# Nanobody mutations against a bacterial LysM domain-containing protein

The target is a bacterial LysM domain-containing protein.

Target sequence: MANSTEIKITGRYQSLVIANELSLDIQQFNKWNPGFEKALSAGKEYSMRLPKDKAPLFEVKKQALLAASLRALLQNF

Starting nanobody, numbered sequentially along the chain: QVQLVESGGSLVQPGGSLRLSCAASGRTSSIEVVGWFRQAPGKEREFVAAIIWSTGVSNYADSAKGRFTLSRDNTKNTVYLQMNSLKPDDTAVYYCAALDDLNKLLRRERFPYWGQGTQVTVSS

In silico complex, binder last:
Amino acid sequence: MANSTEIKITGRYQSLVIANELSLDIQQFNKWNPGFEKALSAGKEYSMRLPKDKAPLFEVKKQALLAASLRALLQNF
Amino acid sequence: QVQLVESGGSLVQPGGSLRLSCAASGRTSSIEVVGWFRQAPGKEREFVAAIIWSTGVSNYADSAKGRFTLSRDNTKNTVYLQMNSLKPDDTAVYYCAALDDLNKLLRRERFPYWGQGTQVTVSS
Repeated sequence: MANSTEIKITGRYQSLVIANELSLDIQQFNKWNPGFEKALSAGKEYSMRLPKDKAPLFEVKKQALLAASLRALLQNF
Repeated sequence: QVQLVESGGSLVQPGGSLRLSCAASGRTSSIEVVGWFRQAPGKEREFVAAIIWSTGVSNYADSAKGRFTLSRDNTKNTVYLQMNSLKPDDTAVYYCAALDDLNKLLRRERFPYWGQGTQVTVSS
């Protein structure tokens, strides 16, 4: 990905929630971010790779994305 | 160990309201999720609602959305389920459950800690 940046994150973000809200293809997101949910579910910091034009949108939405990711986790009942 | 005690179940008329409480004791600092489940006679136990302790993020079953509200009081280690617009179909034993590891939700494991239940009956 030629025009990308990395953002260090922690917390139980879900890749599908991020991809949907940022209008990214989930298969591309997973290719850019191998082991994303595995690392975050283990409590580790992860260096998330995004297109540069999406990074400001992520920063504005990060708390809402985390809340939506946690809510999606609760739907596993 | 975590102990959970439900209270607040009673007989109410259709359209009425009721607030259930789930008081936690023991190793309460390990709790990550508190959930409410219910079981009507002859039916399987079903999910009602859950809340993530640290954030207050909640989710509700479709049957509860718009009528039931979760809240918490961290100073009392207690979660409340406010139930409004009650219907006869809400009649059940309501169970509080606690989960000590969010990864258990990813693995679809059972909640390890359960209360004894409180009976809610909605009848005219």

All structures and binding effects described here are computed predictions, and none has been measured.

## I52F

What happens when the binder's CDR2 residue I52 becomes phenylalanine?

Predicted affinity decreases relative to the starting design. I52 rests against target L70 and L74, a natural hydrophobic match, whereas the variant has no reliable modelled pose. The larger ring may not fit among these neighbors. The starting design remains the parent sequence, the best so far, on which each variant is built and against which it is judged.

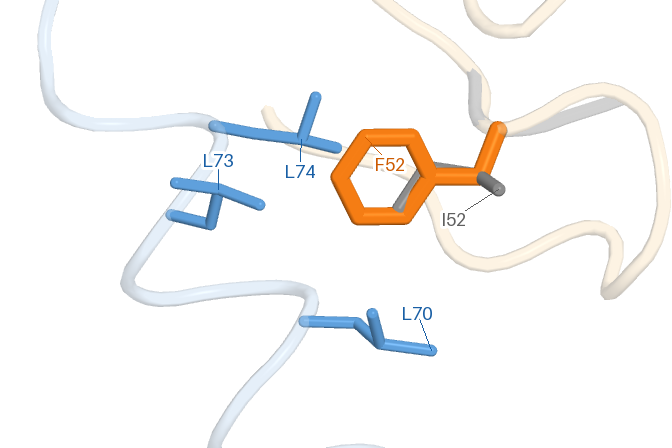
I52F near target L70, L73 and L74, with the old side chain in gray, the new one in orange and target residues in blue. Only one of the repeated predictions is pictured each time, with dashes for its possible hydrogen bonds; the text goes by what most predictions agree on, which may be fewer bonds.

## R108Y

How does the binder respond to tyrosine in place of R108 in CDR3?

The mutation is predicted to be deleterious. R108 donates a hydrogen bond to the backbone of target N76, and with tyrosine the complex cannot be placed with confidence. Arginine's long, flexible side chain may reach that backbone in a way a rigid ring cannot. R108 stays.

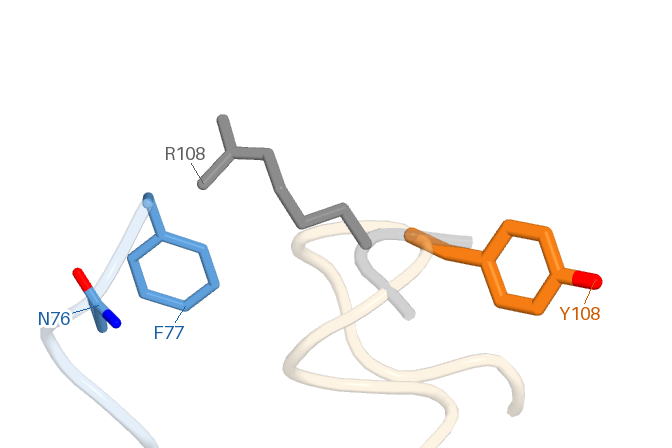
R108Y with target N76 and F77.

## T55P

What does proline do at binder position 55, in CDR2?

T55P is predicted to be neutral. Threonine and proline both lie against target L70, so a compact side chain seems to suffice here, with or without a hydroxyl. The parent sequence is unchanged.

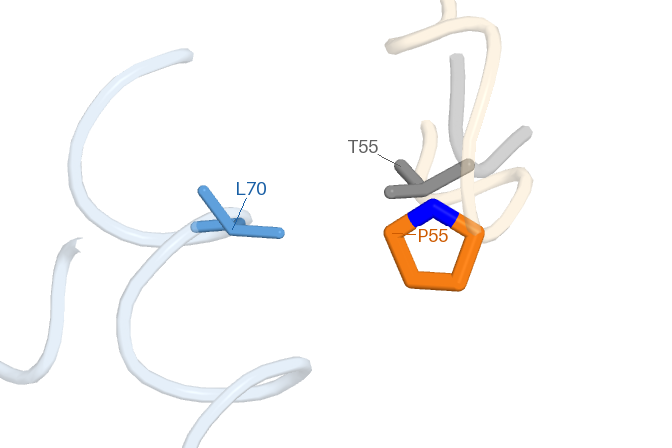
T55P beside target L70.

## I52F+T55P+D100E

What if both CDR2 mutations are combined with D100E in the binder's CDR3?

Predicted affinity increases. Where I52 touched target L70 and L74, F52 meets R12, L66 and L70, and position 55 moves from L70 to L66. An aromatic face suits both leucines and the flat end of an arginine. Binder E32 gains packing and a salt bridge with R12, and V33 reaches L70, while binder V57, N59 and L105 lose contact with L70, L74 and L73, respectively.

Neither D100 nor E100 touches the target consistently. Since I52F alone is a predicted loss and T55P alone is neutral, the mutations appear to depend on one another, and none can take sole credit. All three enter the parent sequence.

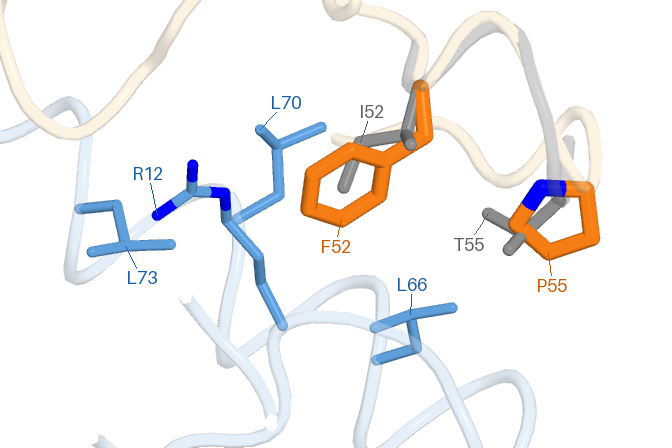
I52F and T55P with target R12, L66, L70 and L73.

## F52I+L102I+N103D

How does restoring the binder's I52 combine with two mutations in CDR3?

The result is a large predicted loss. In the parent sequence, F52 and L102 both lean on target R12, L102 also touches L73, and N103 hydrogen-bonds to R12 and the backbone of S41. The variant has no dependable pose. Disturbing three partners of R12 at once is a plausible cause, though their shares cannot be separated. None of the mutations is kept.

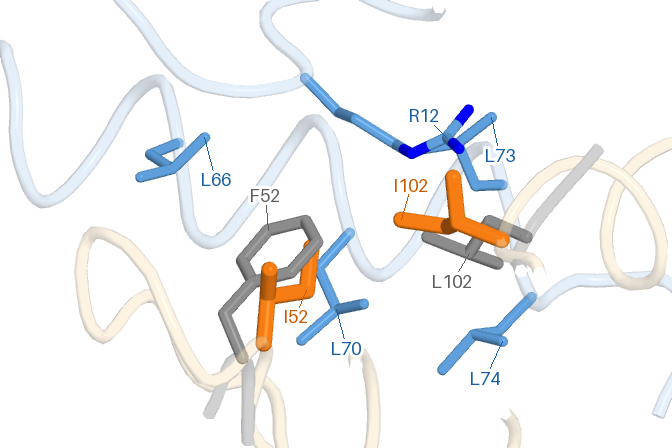
F52I and L102I with target R12, L66, L70, L73 and L74.

## I51M

What follows from methionine at binder position 51, next to F52 in CDR2?

This variant is superior by the score. Both isoleucine and methionine only graze target L70, so the contacts do not explain the predicted gain. The unbranched side chain might help the loop settle. M51 joins the parent sequence.

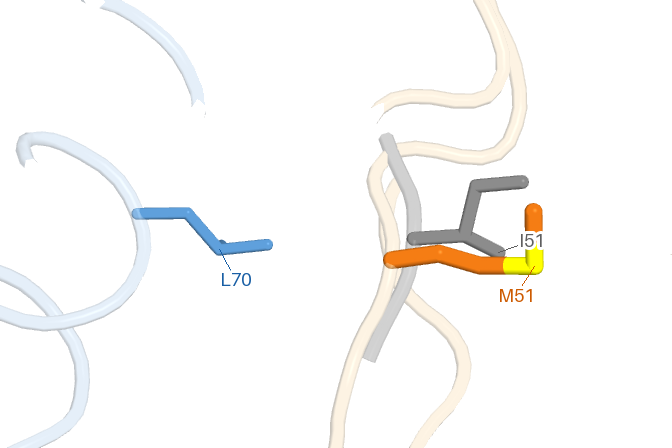
I51M near target L70.

## M51I+F52I+F111K

What if the binder returns to isoleucine at 51 and 52 and takes lysine at 111 in CDR3?

Predicted affinity decreases sharply. The variant gives up the ring that meets target R12, L66 and L70, reverses the favorable mutation at 51, and puts a charge where F111 touches target L74. No credible pose emerges. Any of the three could contribute, and the parent sequence stands.

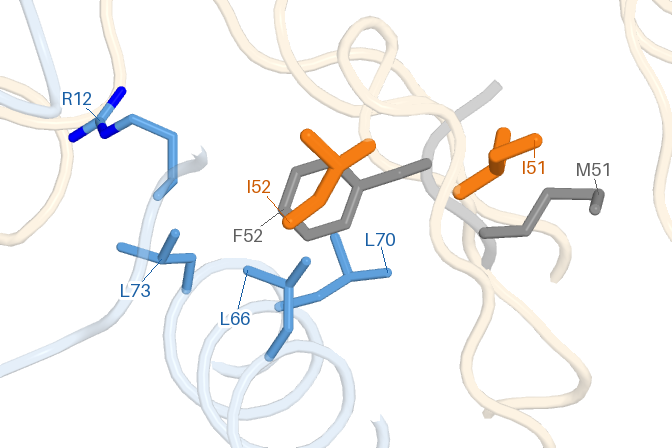
F52I and M51I with target R12, L66, L70 and L73.

## E32A

What is the effect of trimming the binder's CDR1 residue E32 to alanine?

E32A is predicted to be strongly deleterious. Glutamate lies against target R12 and forms a salt bridge with it. Alanine has neither the reach nor the charge, and the binding pose becomes uncertain. This suggests that the charge pair helps anchor the binder, and E32 is retained.

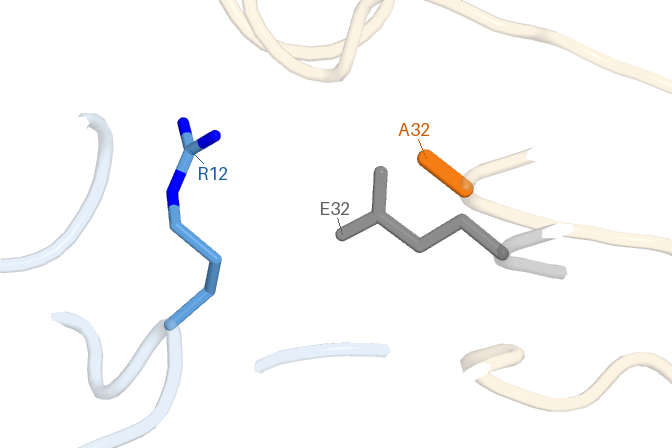
E32A beside target R12.

## F52L+P55M+L102Y

How does the binder fare with leucine at 52, methionine at 55 and tyrosine at 102?

It is far inferior by the score. The original side chains together cover target R12, L66, L70 and L73, and their replacements yield no trustworthy pose. All three new residues can make hydrophobic contacts, so shape may be the problem, but no single mutation can be blamed. The variant is dropped.

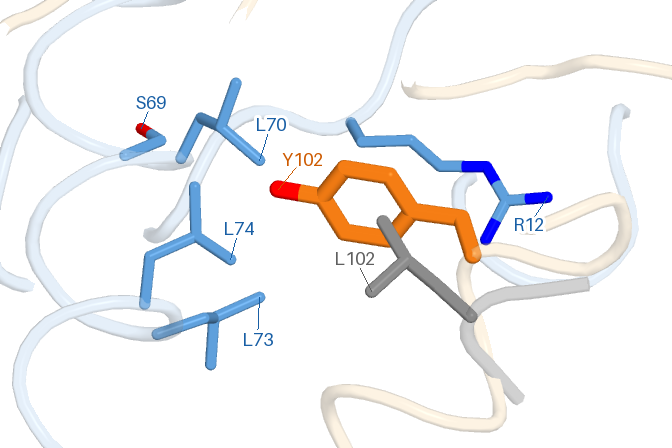
L102Y with target R12, S69, L70, L73 and L74.

## F111I

What does isoleucine do in place of F111 in the binder's CDR3?

It brings a predicted gain. F111 touches target L74, while I111 has no lasting target contact. Instead, binder framework residue F47 meets L74, and both N59 and the backbone of Y60 hydrogen-bond to target R71. Binder D101 loses a salt bridge with R12, E32 keeps its bridge but no longer packs against R12, and L102 leaves L73.

The smaller side chain may let the binder settle toward R71 and L74, which would make the benefit indirect. I111 is carried forward.

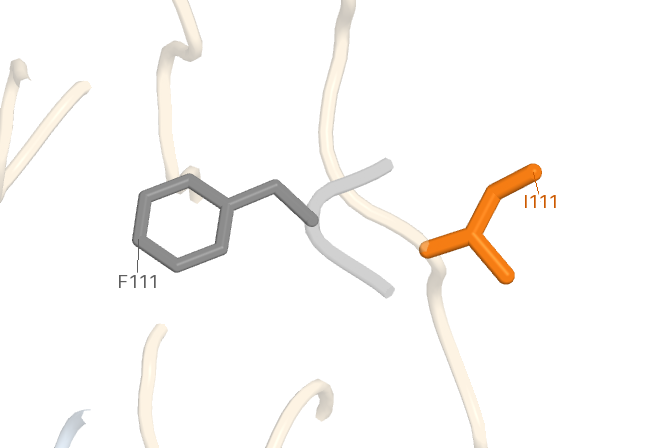
F111I, with no target residue close enough to be drawn.

## P112F

What about phenylalanine at the neighboring binder position, P112?

Predicted affinity decreases substantially. P112 touches target F77, and F112 reaches both F77 and L74. However, binder L106 loses F77, and the hydrogen bond from the Y60 backbone to target R71 disappears. The ring may displace other contacts, or CDR3 may need proline's rigidity. The parent sequence keeps P112.

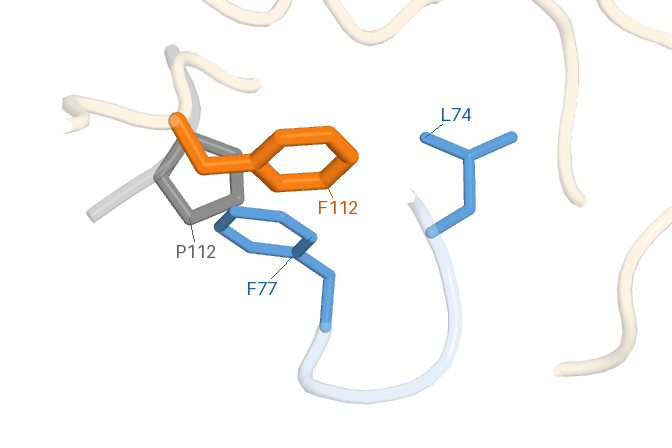
P112F with target L74 and F77.

## N103E

How does glutamate compare with asparagine at binder position 103?

Glutamate is inferior by the score. N103 hydrogen-bonds to target R12 and the backbone of S41. E103 forms a salt bridge with R12 and both hydrogen-bonds to and rests on S41. These contacts look favorable and do not explain the predicted loss. Possibly the shorter, neutral amide fits better beside an arginine already paired with binder E32. N103 remains.

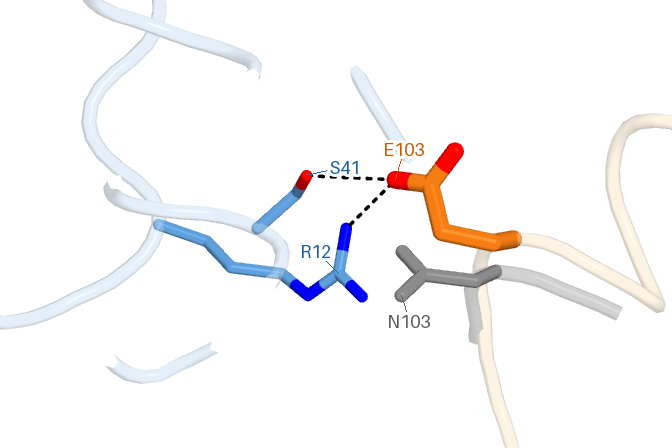
N103E with target R12 and S41.

## L102I

What happens when binder L102 alone is exchanged for its isomer?

L102I is predicted to be highly deleterious. Leucine lies against target R12, but with isoleucine no convincing pose is found. Size and hydrophobicity hardly change, so branching closer to the backbone probably disturbs the fit or the loop's shape. L102 is kept.

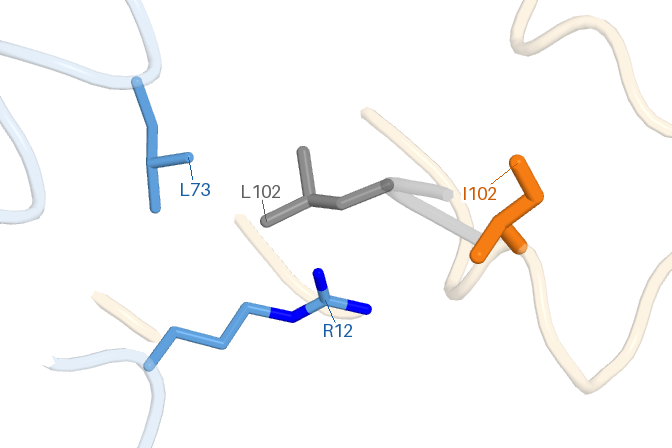
L102I with target R12 and L73.

## N103L

How does leucine, similar in size to asparagine, behave at binder position 103?

It produces a large predicted loss. L103 only brushes target R12, and the hydrogen bonds to R12 and S41 vanish. Binder P55 also loses L66, L102 loses R12, and Y60 loses its bond to R71. New contacts from binder F37 to F77 and N59 to L70 apparently do not compensate. Together with N103E, this suggests a need for polar bonding, best supplied by asparagine, which stays.

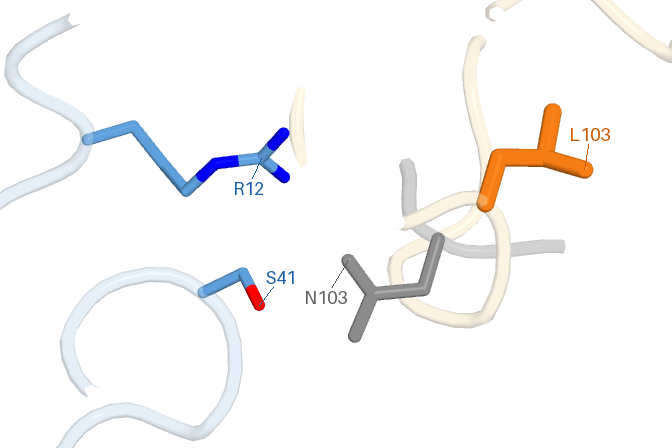
N103L with target R12 and S41.

## F52L

What does leucine at binder position 52 do on its own?

Predicted affinity decreases steeply. F52 spans target R12, L66 and L70, whereas the leucine variant lacks a well-defined pose. Hydrophobicity alone seems insufficient in this arrangement, perhaps because leucine has no broad, flat face. The mutation is not adopted.

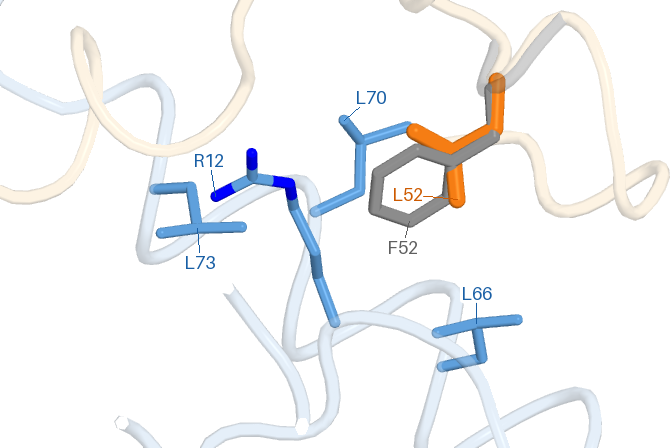
F52L with target R12, L66, L70 and L73.

## F52I

How does the binder's original isoleucine perform at 52 in the current parent sequence?

F52I is far inferior by the score. The pose shifts, and I52 returns to target L70 and L74, giving up R12 and L66. Binder V33, F37 and F47 gain contact with F77, while V33 loses L70 and F47 loses R71 and L74. Isoleucine is preferred in the starting design and phenylalanine here, so the ring's value appears to depend on the accompanying mutations. F52 stays.

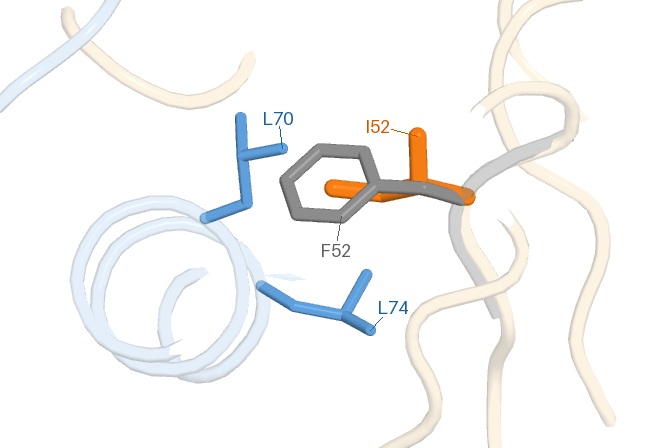
F52I with target L70 and L74.

## The final design

The best design carries I51M+I52F+T55P+D100E+F111I. Its predicted affinity is far higher than that of the starting nanobody, and its modelled interface is moderately confident.

Final sequence: QVQLVESGGSLVQPGGSLRLSCAASGRTSSIEVVGWFRQAPGKEREFVAAMFWSPGVSNYADSAKGRFTLSRDNTKNTVYLQMNSLKPDDTAVYYCAALEDLNKLLRRERIPYWGQGTQVTVSS

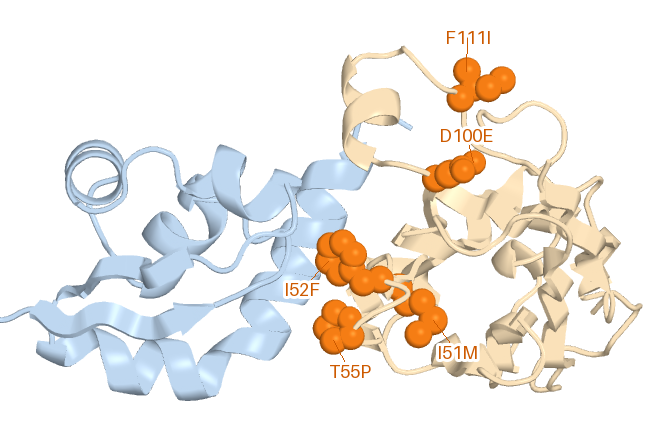
The final complex, with the target in pale blue, the binder in pale orange and side chains that differ from the start as orange spheres.

## What this target wants from a binder

Around target R12, the predictions favor an acid at binder position 32, an aromatic ring at 52, leucine at 102 and a neutral amide at 103, which also bonds to the S41 backbone. The ring is favored only in the company of other mutations, first T55P+D100E.

Along the target helix bearing L66, A67, L70, R71 and L74, the modelled interface uses nonpolar binder residues V33, F47, F52, P55 and V57, with N59 and the Y60 backbone hydrogen-bonding to R71. Binder L99, L105, L106 and P112 gather around target F77. Methionine at 51 and isoleucine at 111 are favored despite making little or no direct contact.

The predictions argue against removing the acid at 32, using leucine or isoleucine at 52 in this arrangement, and placing isoleucine at 102, glutamate or leucine at 103, or phenylalanine at 112. Tyrosine at 108 is also disfavored, although it is tested only in the starting design.